Side-chain changes in an antibody Fv against an excisionase family protein

The target was an excisionase family DNA binding protein from Micromonospora.

Target sequence: MSEKWLTIDDLAELLNVKRTWVRDKVTARVLPHRRVGGVRFTPKDVAAIEEMFFEPAITDTPSRAAARTRQAAA

Starting Fv, with each chain numbered sequentially: VH: QVQLQESGGGLVQPRGSLKLSCAASGFTFSDYSMNWVRQAPGKGLEWVARIDSKSDNYATYYADSVRDRFTISRDDSQSMLYLQMNNLKTEDTGIYYCVRQLNFGIMLYWGQGTTLTVSS VL: DIQLTQSPSSLAVSAGEKVTMNCKSSQNLYDTYNEVDYLAWYRQKPGQSPKLLIYWATFRLSGVPDRFTGSGSGTDFTLTISSVQAEDLAVYYCKQSYSLTTFGGGTKLEIK

Predicted complex (target, then binder):
Amino acid sequence: MSEKWLTIDDLAELLNVKRTWVRDKVTARVLPHRRVGGVRFTPKDVAAIEEMFFEPAITDTPSRAAARTRQAAA
Amino acid sequence: QVQLQESGGGLVQPRGSLKLSCAASGFTFSDYSMNWVRQAPGKGLEWVARIDSKSDNYATYYADSVRDRFTISRDDSQSMLYLQMNNLKTEDTGIYYCVRQLNFGIMLYWGQGTTLTVSS
Amino acid sequence: DIQLTQSPSSLAVSAGEKVTMNCKSSQNLYDTYNEVDYLAWYRQKPGQSPKLLIYWATFRLSGVPDRFTGSGSGTDFTLTISSVQAEDLAVYYCKQSYSLTTFGGGTKLEIK
Repeated sequence: MSEKWLTIDDLAELLNVKRTWVRDKVTARVLPHRRVGGVRFTPKDVAAIEEMFFEPAITDTPSRAAARTRQAAA
Repeated sequence: QVQLQESGGGLVQPRGSLKLSCAASGFTFSDYSMNWVRQAPGKGLEWVARIDSKSDNYATYYADSVRDRFTISRDDSQSMLYLQMNNLKTEDTGIYYCVRQLNFGIMLYWGQGTTLTVSS
Repeated sequence: DIQLTQSPSSLAVSAGEKVTMNCKSSQNLYDTYNEVDYLAWYRQKPGQSPKLLIYWATFRLSGVPDRFTGSGSGTDFTLTISSVQAEDLAVYYCKQSYSLTTFGGGTKLEIK
């Protein structure tokens, strides 16, 4: 399956943020990405980015889902 | 802001023809695959056709139910998507949505739809 | 041709209750290379266009309330609404994009 990876514009739409926010985070080396003549994101990169911004509920007791999510980031 | 606006729906007799249009704005139209998805009255969603971006050579794909009767096309210079529908049947009746697709199967933006009625 | 079977076809619940609906695919939707399932969930409120809720089986689109959770992999997928709100009155569709595109038949959710 030879699909083109997602662009900065595509990721900005998925995250509902400005394009410049994504570009700035890439420039700062905060977001995992690929460089193949331009910045691209694989589905694995998107998954990693979503895990970076997951914040469990403050009053929550530790759950297996939250612990599993952090452990899966290997 | 991404906008998709369908037009061209109406009342048509069986075996007739009609061409739908979708005007796109707020994004680089030529970079994205575009789809038509339809919905018969009181029924579910049915994918109809896709046309890929310029970089994928405008490849086209059709549901079996419309193959050889419908033609999807685009005009990147005008940011327009089209659906030419020939030999229309009553089961083609429904709302037709213009849908922009991201790669890996993400259909994020949908138009409001245009209504086709095929009735004798 | 990939078929999606949704169940139940309809249900009615009280606000605050948990809802679970299922989507079963005739073929495996998992991409071993990209490690995602090409299954999405859409909500269509009365008189409105469909809206994306969940993509790649478990990824909640930004702005979708936390009460919506997608789960499952391969051929069996679930959408769960943890505490149904009045505005969740809608038809819910699953969609595959592993090979072309197919929608399930929908699950109609009514709020008592």

All structures and binding outcomes here were computed predictions, not measurements.

The first variant combined heavy-chain N103H + F104L with light-chain Y33F + Y38S, and it ranked better than the start. Heavy-chain H103 gave up asparagine's hydrogen bond to the backbone of the target's K4 and formed one to D10, a natural partner for histidine. Heavy-chain L104 still covered the target's W5, L6 and P43. Light-chain F33 lost a backbone hydrogen bond to the target's K44 and settled against W5, while light-chain position 38 stayed out of contact. The pose also shifted, so no single change could take the credit. All four were carried forward as the running best.

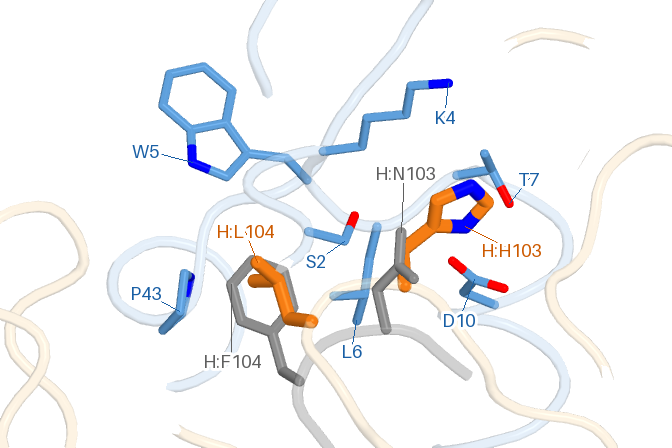
Heavy-chain F104L + N103H near the target's K4, W5, L6, D10 and P43, with old side chains in gray, new ones in orange and target residues in blue. Each close-up shows one of several predicted models, with close polar atoms joined by dashes; the text goes by what most predictions agree on, which may be fewer bonds.

Heavy-chain L108I with light-chain F59L + R60E was disfavored by the calculation. Heavy-chain I108 stayed on the target's E13 and reached L14, but heavy-chain L102 lost its own contact with L14. Light-chain F59 had lain against the target's V46 and A47, whereas leucine only grazed that helix, and the lost cover may have mattered. Light-chain position 60 was marginal with either charge.

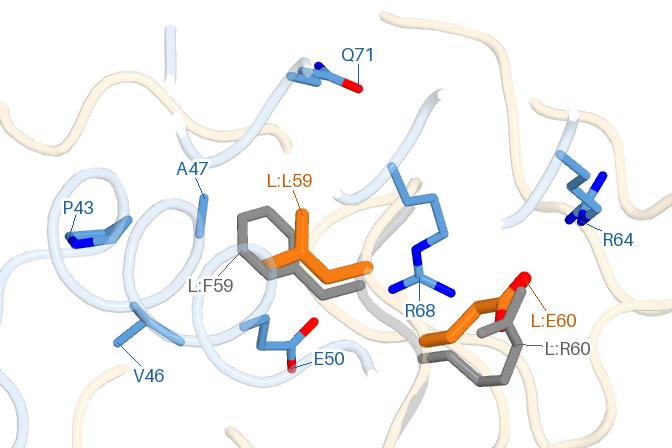
Light-chain F59L + R60E near the target's V46, A47 and E50.

Heavy-chain R100I with light-chain R60W + L61N ranked far worse than the running best, and the complex could not be modelled reliably. Heavy-chain R100 had formed a salt bridge with the target's E13, which isoleucine cannot do, and light-chain L61 had given the target's L14 a nonpolar partner. Either loss could have been costly, but without a dependable structure this remained an inference.

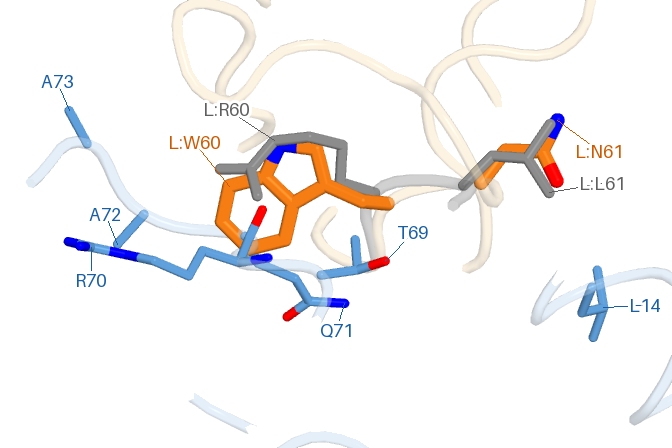
Light-chain R60W + L61N, laid onto the earlier design's pose, near the target's L14 and residues T69 to A73.

Heavy-chain L104P with light-chain F33Y was predicted to impair binding severely. Heavy-chain L104 had spanned the target's E3 to L6 and P43, but proline merely brushed K4, and heavy-chain H103 lost its hydrogen bond to D10. Light-chain Y33 still rested on the target's W5. Proline, which restricts the backbone and has no amide hydrogen, was therefore the likelier cause.

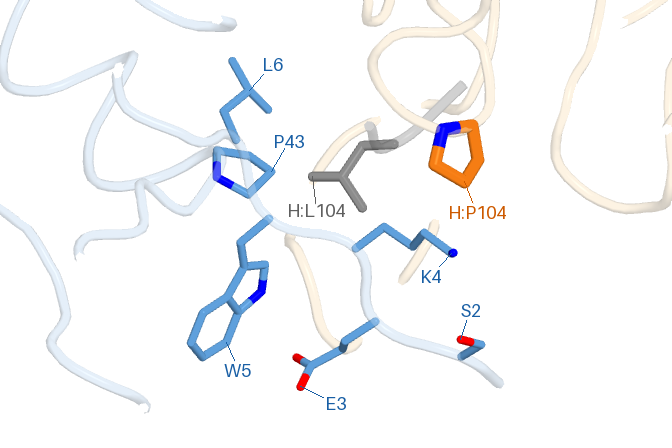
Heavy-chain L104P beside the target's K4, W5, L6 and P43.

The model judged heavy-chain L102Q with light-chain R60K less likely to bind. Glutamine gained a hydrogen bond to the target's E13 but gave up leucine's packing against D10 and L14, while light-chain position 60 remained peripheral. An exposed hydrogen bond competes with water, so it probably did not repay the lost packing.

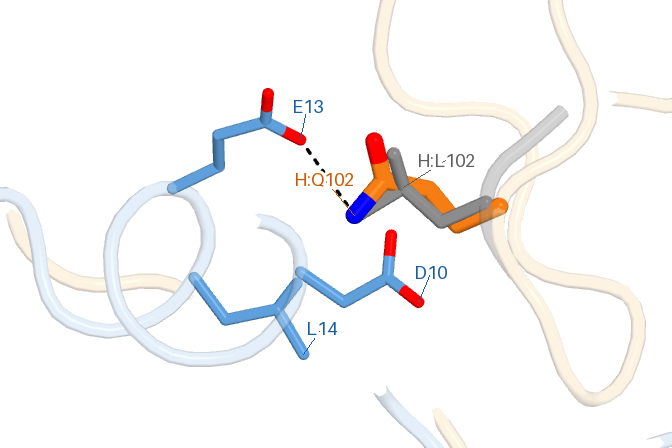
Heavy-chain L102Q beside the target's D10, E13 and L14.

Heavy-chain I106F with light-chain F33K + L61F + S62I was expected to hurt. The pose shifted, and heavy-chain F106 lay on the target's L6 instead of L14. Light-chain F61 kept L14, but light-chain K33 hardly reached the target's W5. Light-chain I62 moved to the target's N16, losing serine's hydrogen bond to the L15 backbone. The bulkier side chains around L14 may have unsettled a close fit.

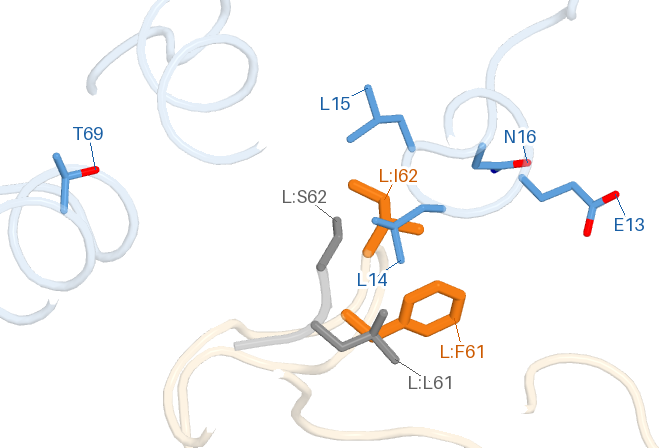
Light-chain S62I + L61F near the target's L14, L15 and N16.

Heavy-chain S55Q + H103N + Y109N with light-chain F59Y was strongly disfavored by the calculation. On the heavy chain, Q55 lost serine's hydrogen bond to the target's K4, N103 left D10 for K4, W5 and L6, and N109 no longer lay against E13. Heavy-chain D31 also came close to the target's D9, pairing like charges. Light-chain Y59 preserved the old contacts, which suggested that the trouble lay mainly on the heavy chain.

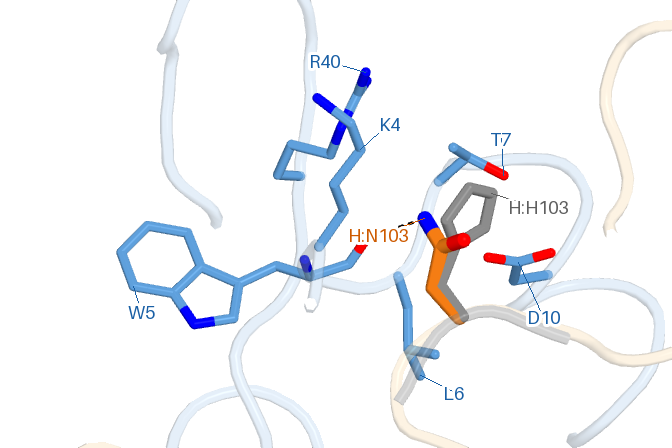
Heavy-chain H103N near the target's K4, W5, L6 and D10.

Light-chain F33Y + S62E + S97Y ranked worse. Y33 stayed on the target's W5, and Y97 found no lasting partner where serine had grazed the target's M1. E62 lay against the target's L15 and N16 without the hydrogen bond to the L15 backbone, and heavy-chain I106 slipped off L14. A small hydroxyl side chain seemed to suit this helix end better than a long acidic one.

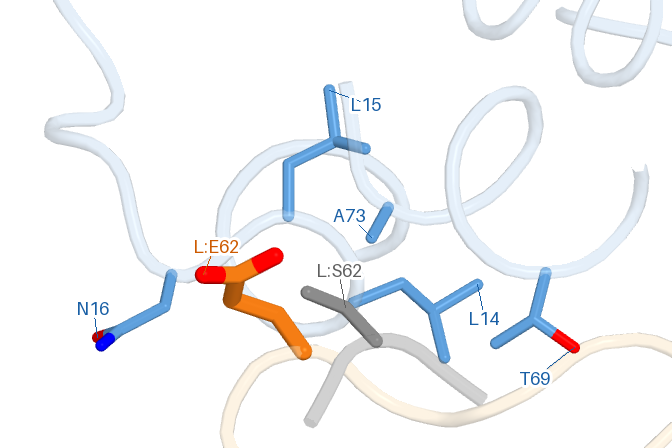
Light-chain S62E beside the target's L14, L15 and N16.

Heavy-chain G105S, made alone, was predicted to improve binding. Glycine had made no stable contact, whereas serine packed against the target's M1 and hydrogen-bonded with S2. Neighboring heavy-chain L104 gained backbone hydrogen bonds to the target's S2 and K4. Serine probably helped both by adding a hydroxyl and by limiting the loop's flexibility. This variant became the running best.

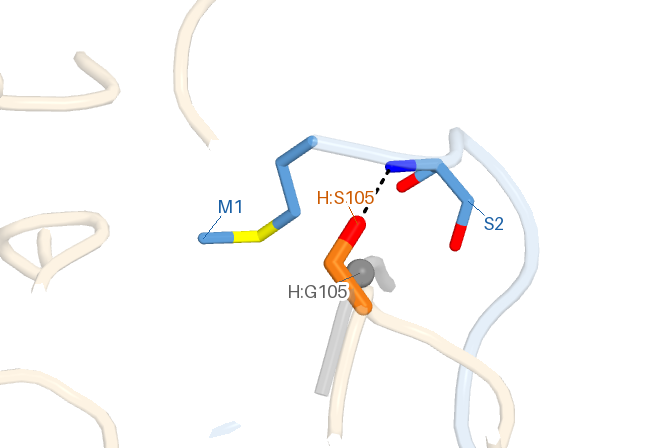
Heavy-chain G105S beside the target's M1 and S2.

Heavy-chain L104T with light-chain Y98G was favored by the calculation. Threonine kept to the target's W5 and L6, giving up leucine's wider reach and backbone hydrogen bonds, and light-chain G98 lost tyrosine's backbone hydrogen bond with the target's M1. Meanwhile heavy-chain H103 gained a hydrogen bond to the target's T7, and heavy-chain S105 one to E3. The smaller residues may have let the loop reseat, although the mixed gains and losses did not clearly explain the result. Both changes joined the running best.

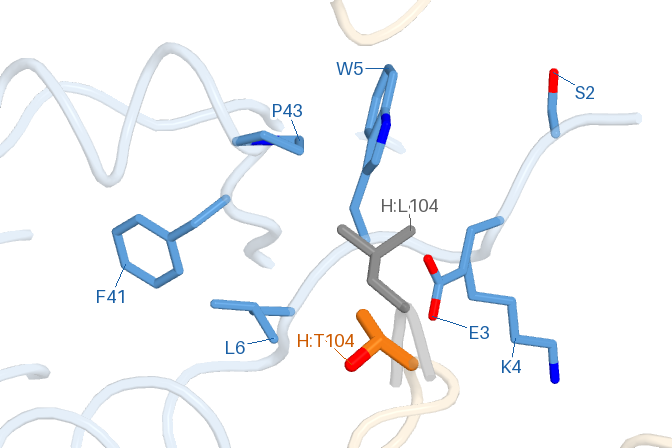
Heavy-chain L104T near the target's K4, W5, L6 and P43.

Heavy-chain Y109H with light-chain L61R was less likely to bind, by the model. Heavy-chain H109 still lay on the target's E13. Light-chain R61 traded packing on the target's L14 for hydrogen bonds to N16 and the E13 backbone. Heavy-chain L102 also left L14, though L108 reached it, and heavy-chain H103 lost its bond to T7. Again, new polar bonds seemed a poor exchange for established packing around L14.

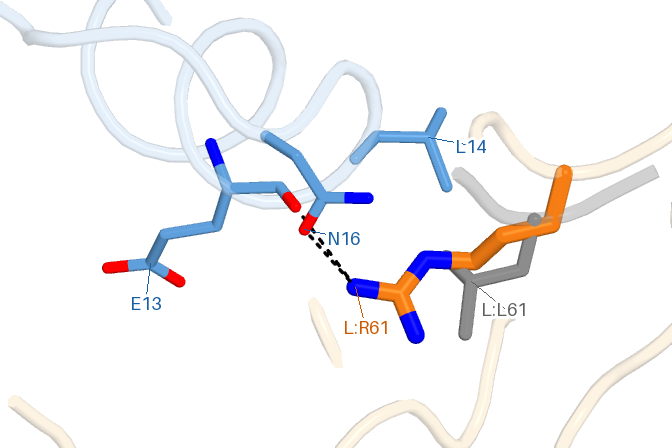
Light-chain L61R beside the target's E13, L14 and N16.

Heavy-chain T104D with light-chain F59L + G98S was expected to hurt greatly. Aspartate abandoned the target's W5 and L6 and only skimmed E3, and heavy-chain H103 lost its hold on T7. Light-chain L59 slid from the target's V46 toward E50, and light-chain S98 made no lasting contact. A carboxylate is costly to bury against nonpolar residues, especially near another acid, so T104D was a plausible but unproven cause.

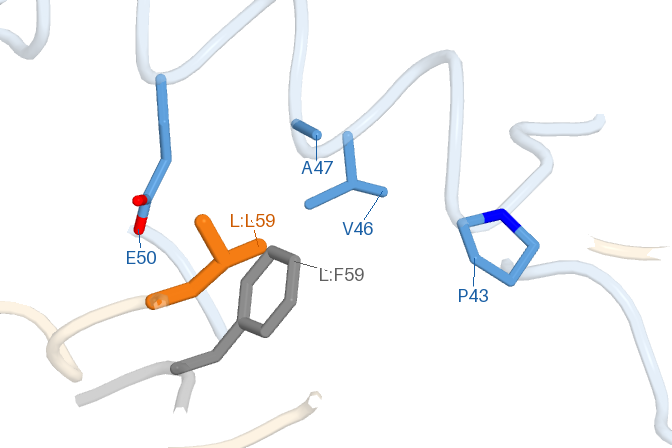
Light-chain F59L beside the target's V46, A47 and E50.

The calculation disfavored light-chain F33M + Y55D + S62D. M33 lost the target's W5, and D55, in the framework, lost L14. D62 hydrogen-bonded to the target's N16 instead of the L15 backbone. Heavy-chain I106 also left L14, although light-chain F59 moved onto it. Removing the aromatic rings probably left these nonpolar target residues less well covered.

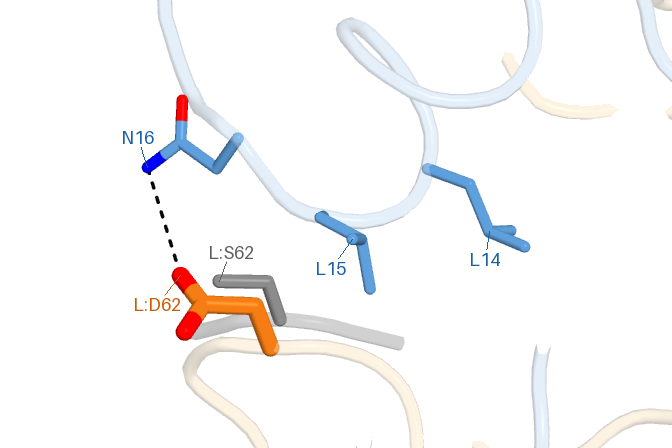
Light-chain S62D beside the target's L14, L15 and N16.

Light-chain T32S ranked about the same as the running best and was not kept. Neither residue made a stable contact with the target, so removing a methyl group had little to affect.

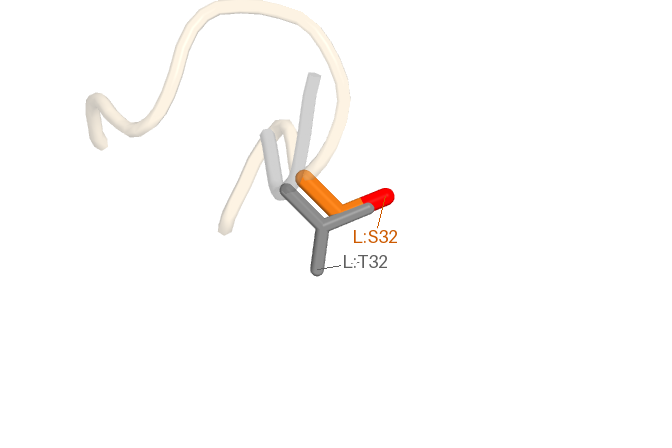
Light-chain T32S, with no target residue close enough to be drawn.

Heavy-chain D56E + Y109F with light-chain V36I was more likely to bind, by the model. Each change was conservative and kept its partner on the target: heavy-chain E56 the salt bridge with K4, heavy-chain F109 the packing on E13, and light-chain I36 the packing on P43. Heavy-chain T104 now also reached the target's K4, and light-chain W56 reached E3. The fit may have tightened, though the three contributions could not be separated. All were kept.

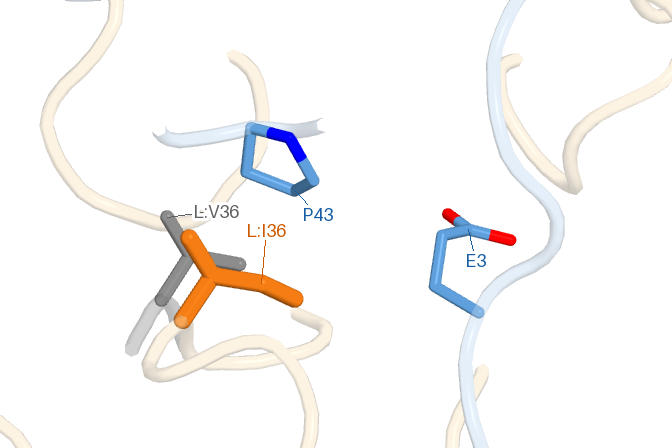
Light-chain V36I near the target's E3 and P43.

That variant was the best overall and ranked far better than the start, with a confidently predicted interface. It carried heavy-chain D56E + N103H + F104T + G105S + Y109F and light-chain Y33F + V36I + Y38S + Y98G.

Final Fv: VH: QVQLQESGGGLVQPRGSLKLSCAASGFTFSDYSMNWVRQAPGKGLEWVARIDSKSENYATYYADSVRDRFTISRDDSQSMLYLQMNNLKTEDTGIYYCVRQLHTSIMLFWGQGTTLTVSS VL: DIQLTQSPSSLAVSAGEKVTMNCKSSQNLYDTFNEIDSLAWYRQKPGQSPKLLIYWATFRLSGVPDRFTGSGSGTDFTLTISSVQAEDLAVYYCKQSGSLTTFGGGTKLEIK

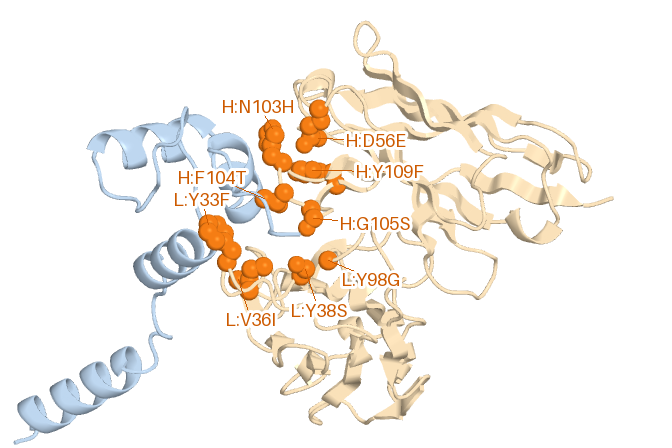
The whole final complex, with the target in pale blue, the binder in pale orange and side chains that differ from the start as orange spheres.

The predictions favored a binder that surrounded the target's L14 with nonpolar surface, from heavy-chain L102 and I106 and light-chain Y55 and L61, with light-chain S62 bonded to the adjacent L15 backbone. On the target's W5, L6, P43, V46 and A47 they favored light-chain F33, W56 and F59 as aromatic cover, alongside aliphatic light-chain I36. In the central heavy-chain loop they favored H103 facing the target's T7 and D10, a compact, uncharged T104 against L6, and S105 bonding to the target's N-terminal segment. Opposite charges paired heavy-chain R100 with the target's E13, heavy-chain E56 with K4 and light-chain E35 with K44, while an aromatic ring at heavy-chain 109 lay on E13.

The predictions argued against proline or aspartate at heavy-chain 104, removing heavy-chain R100, polar or bulkier replacements around the target's L14, and losing the light-chain aromatic rings or S62. Only heavy-chain G105S was isolated as an improvement, so the other preferences remained inferences from combined changes.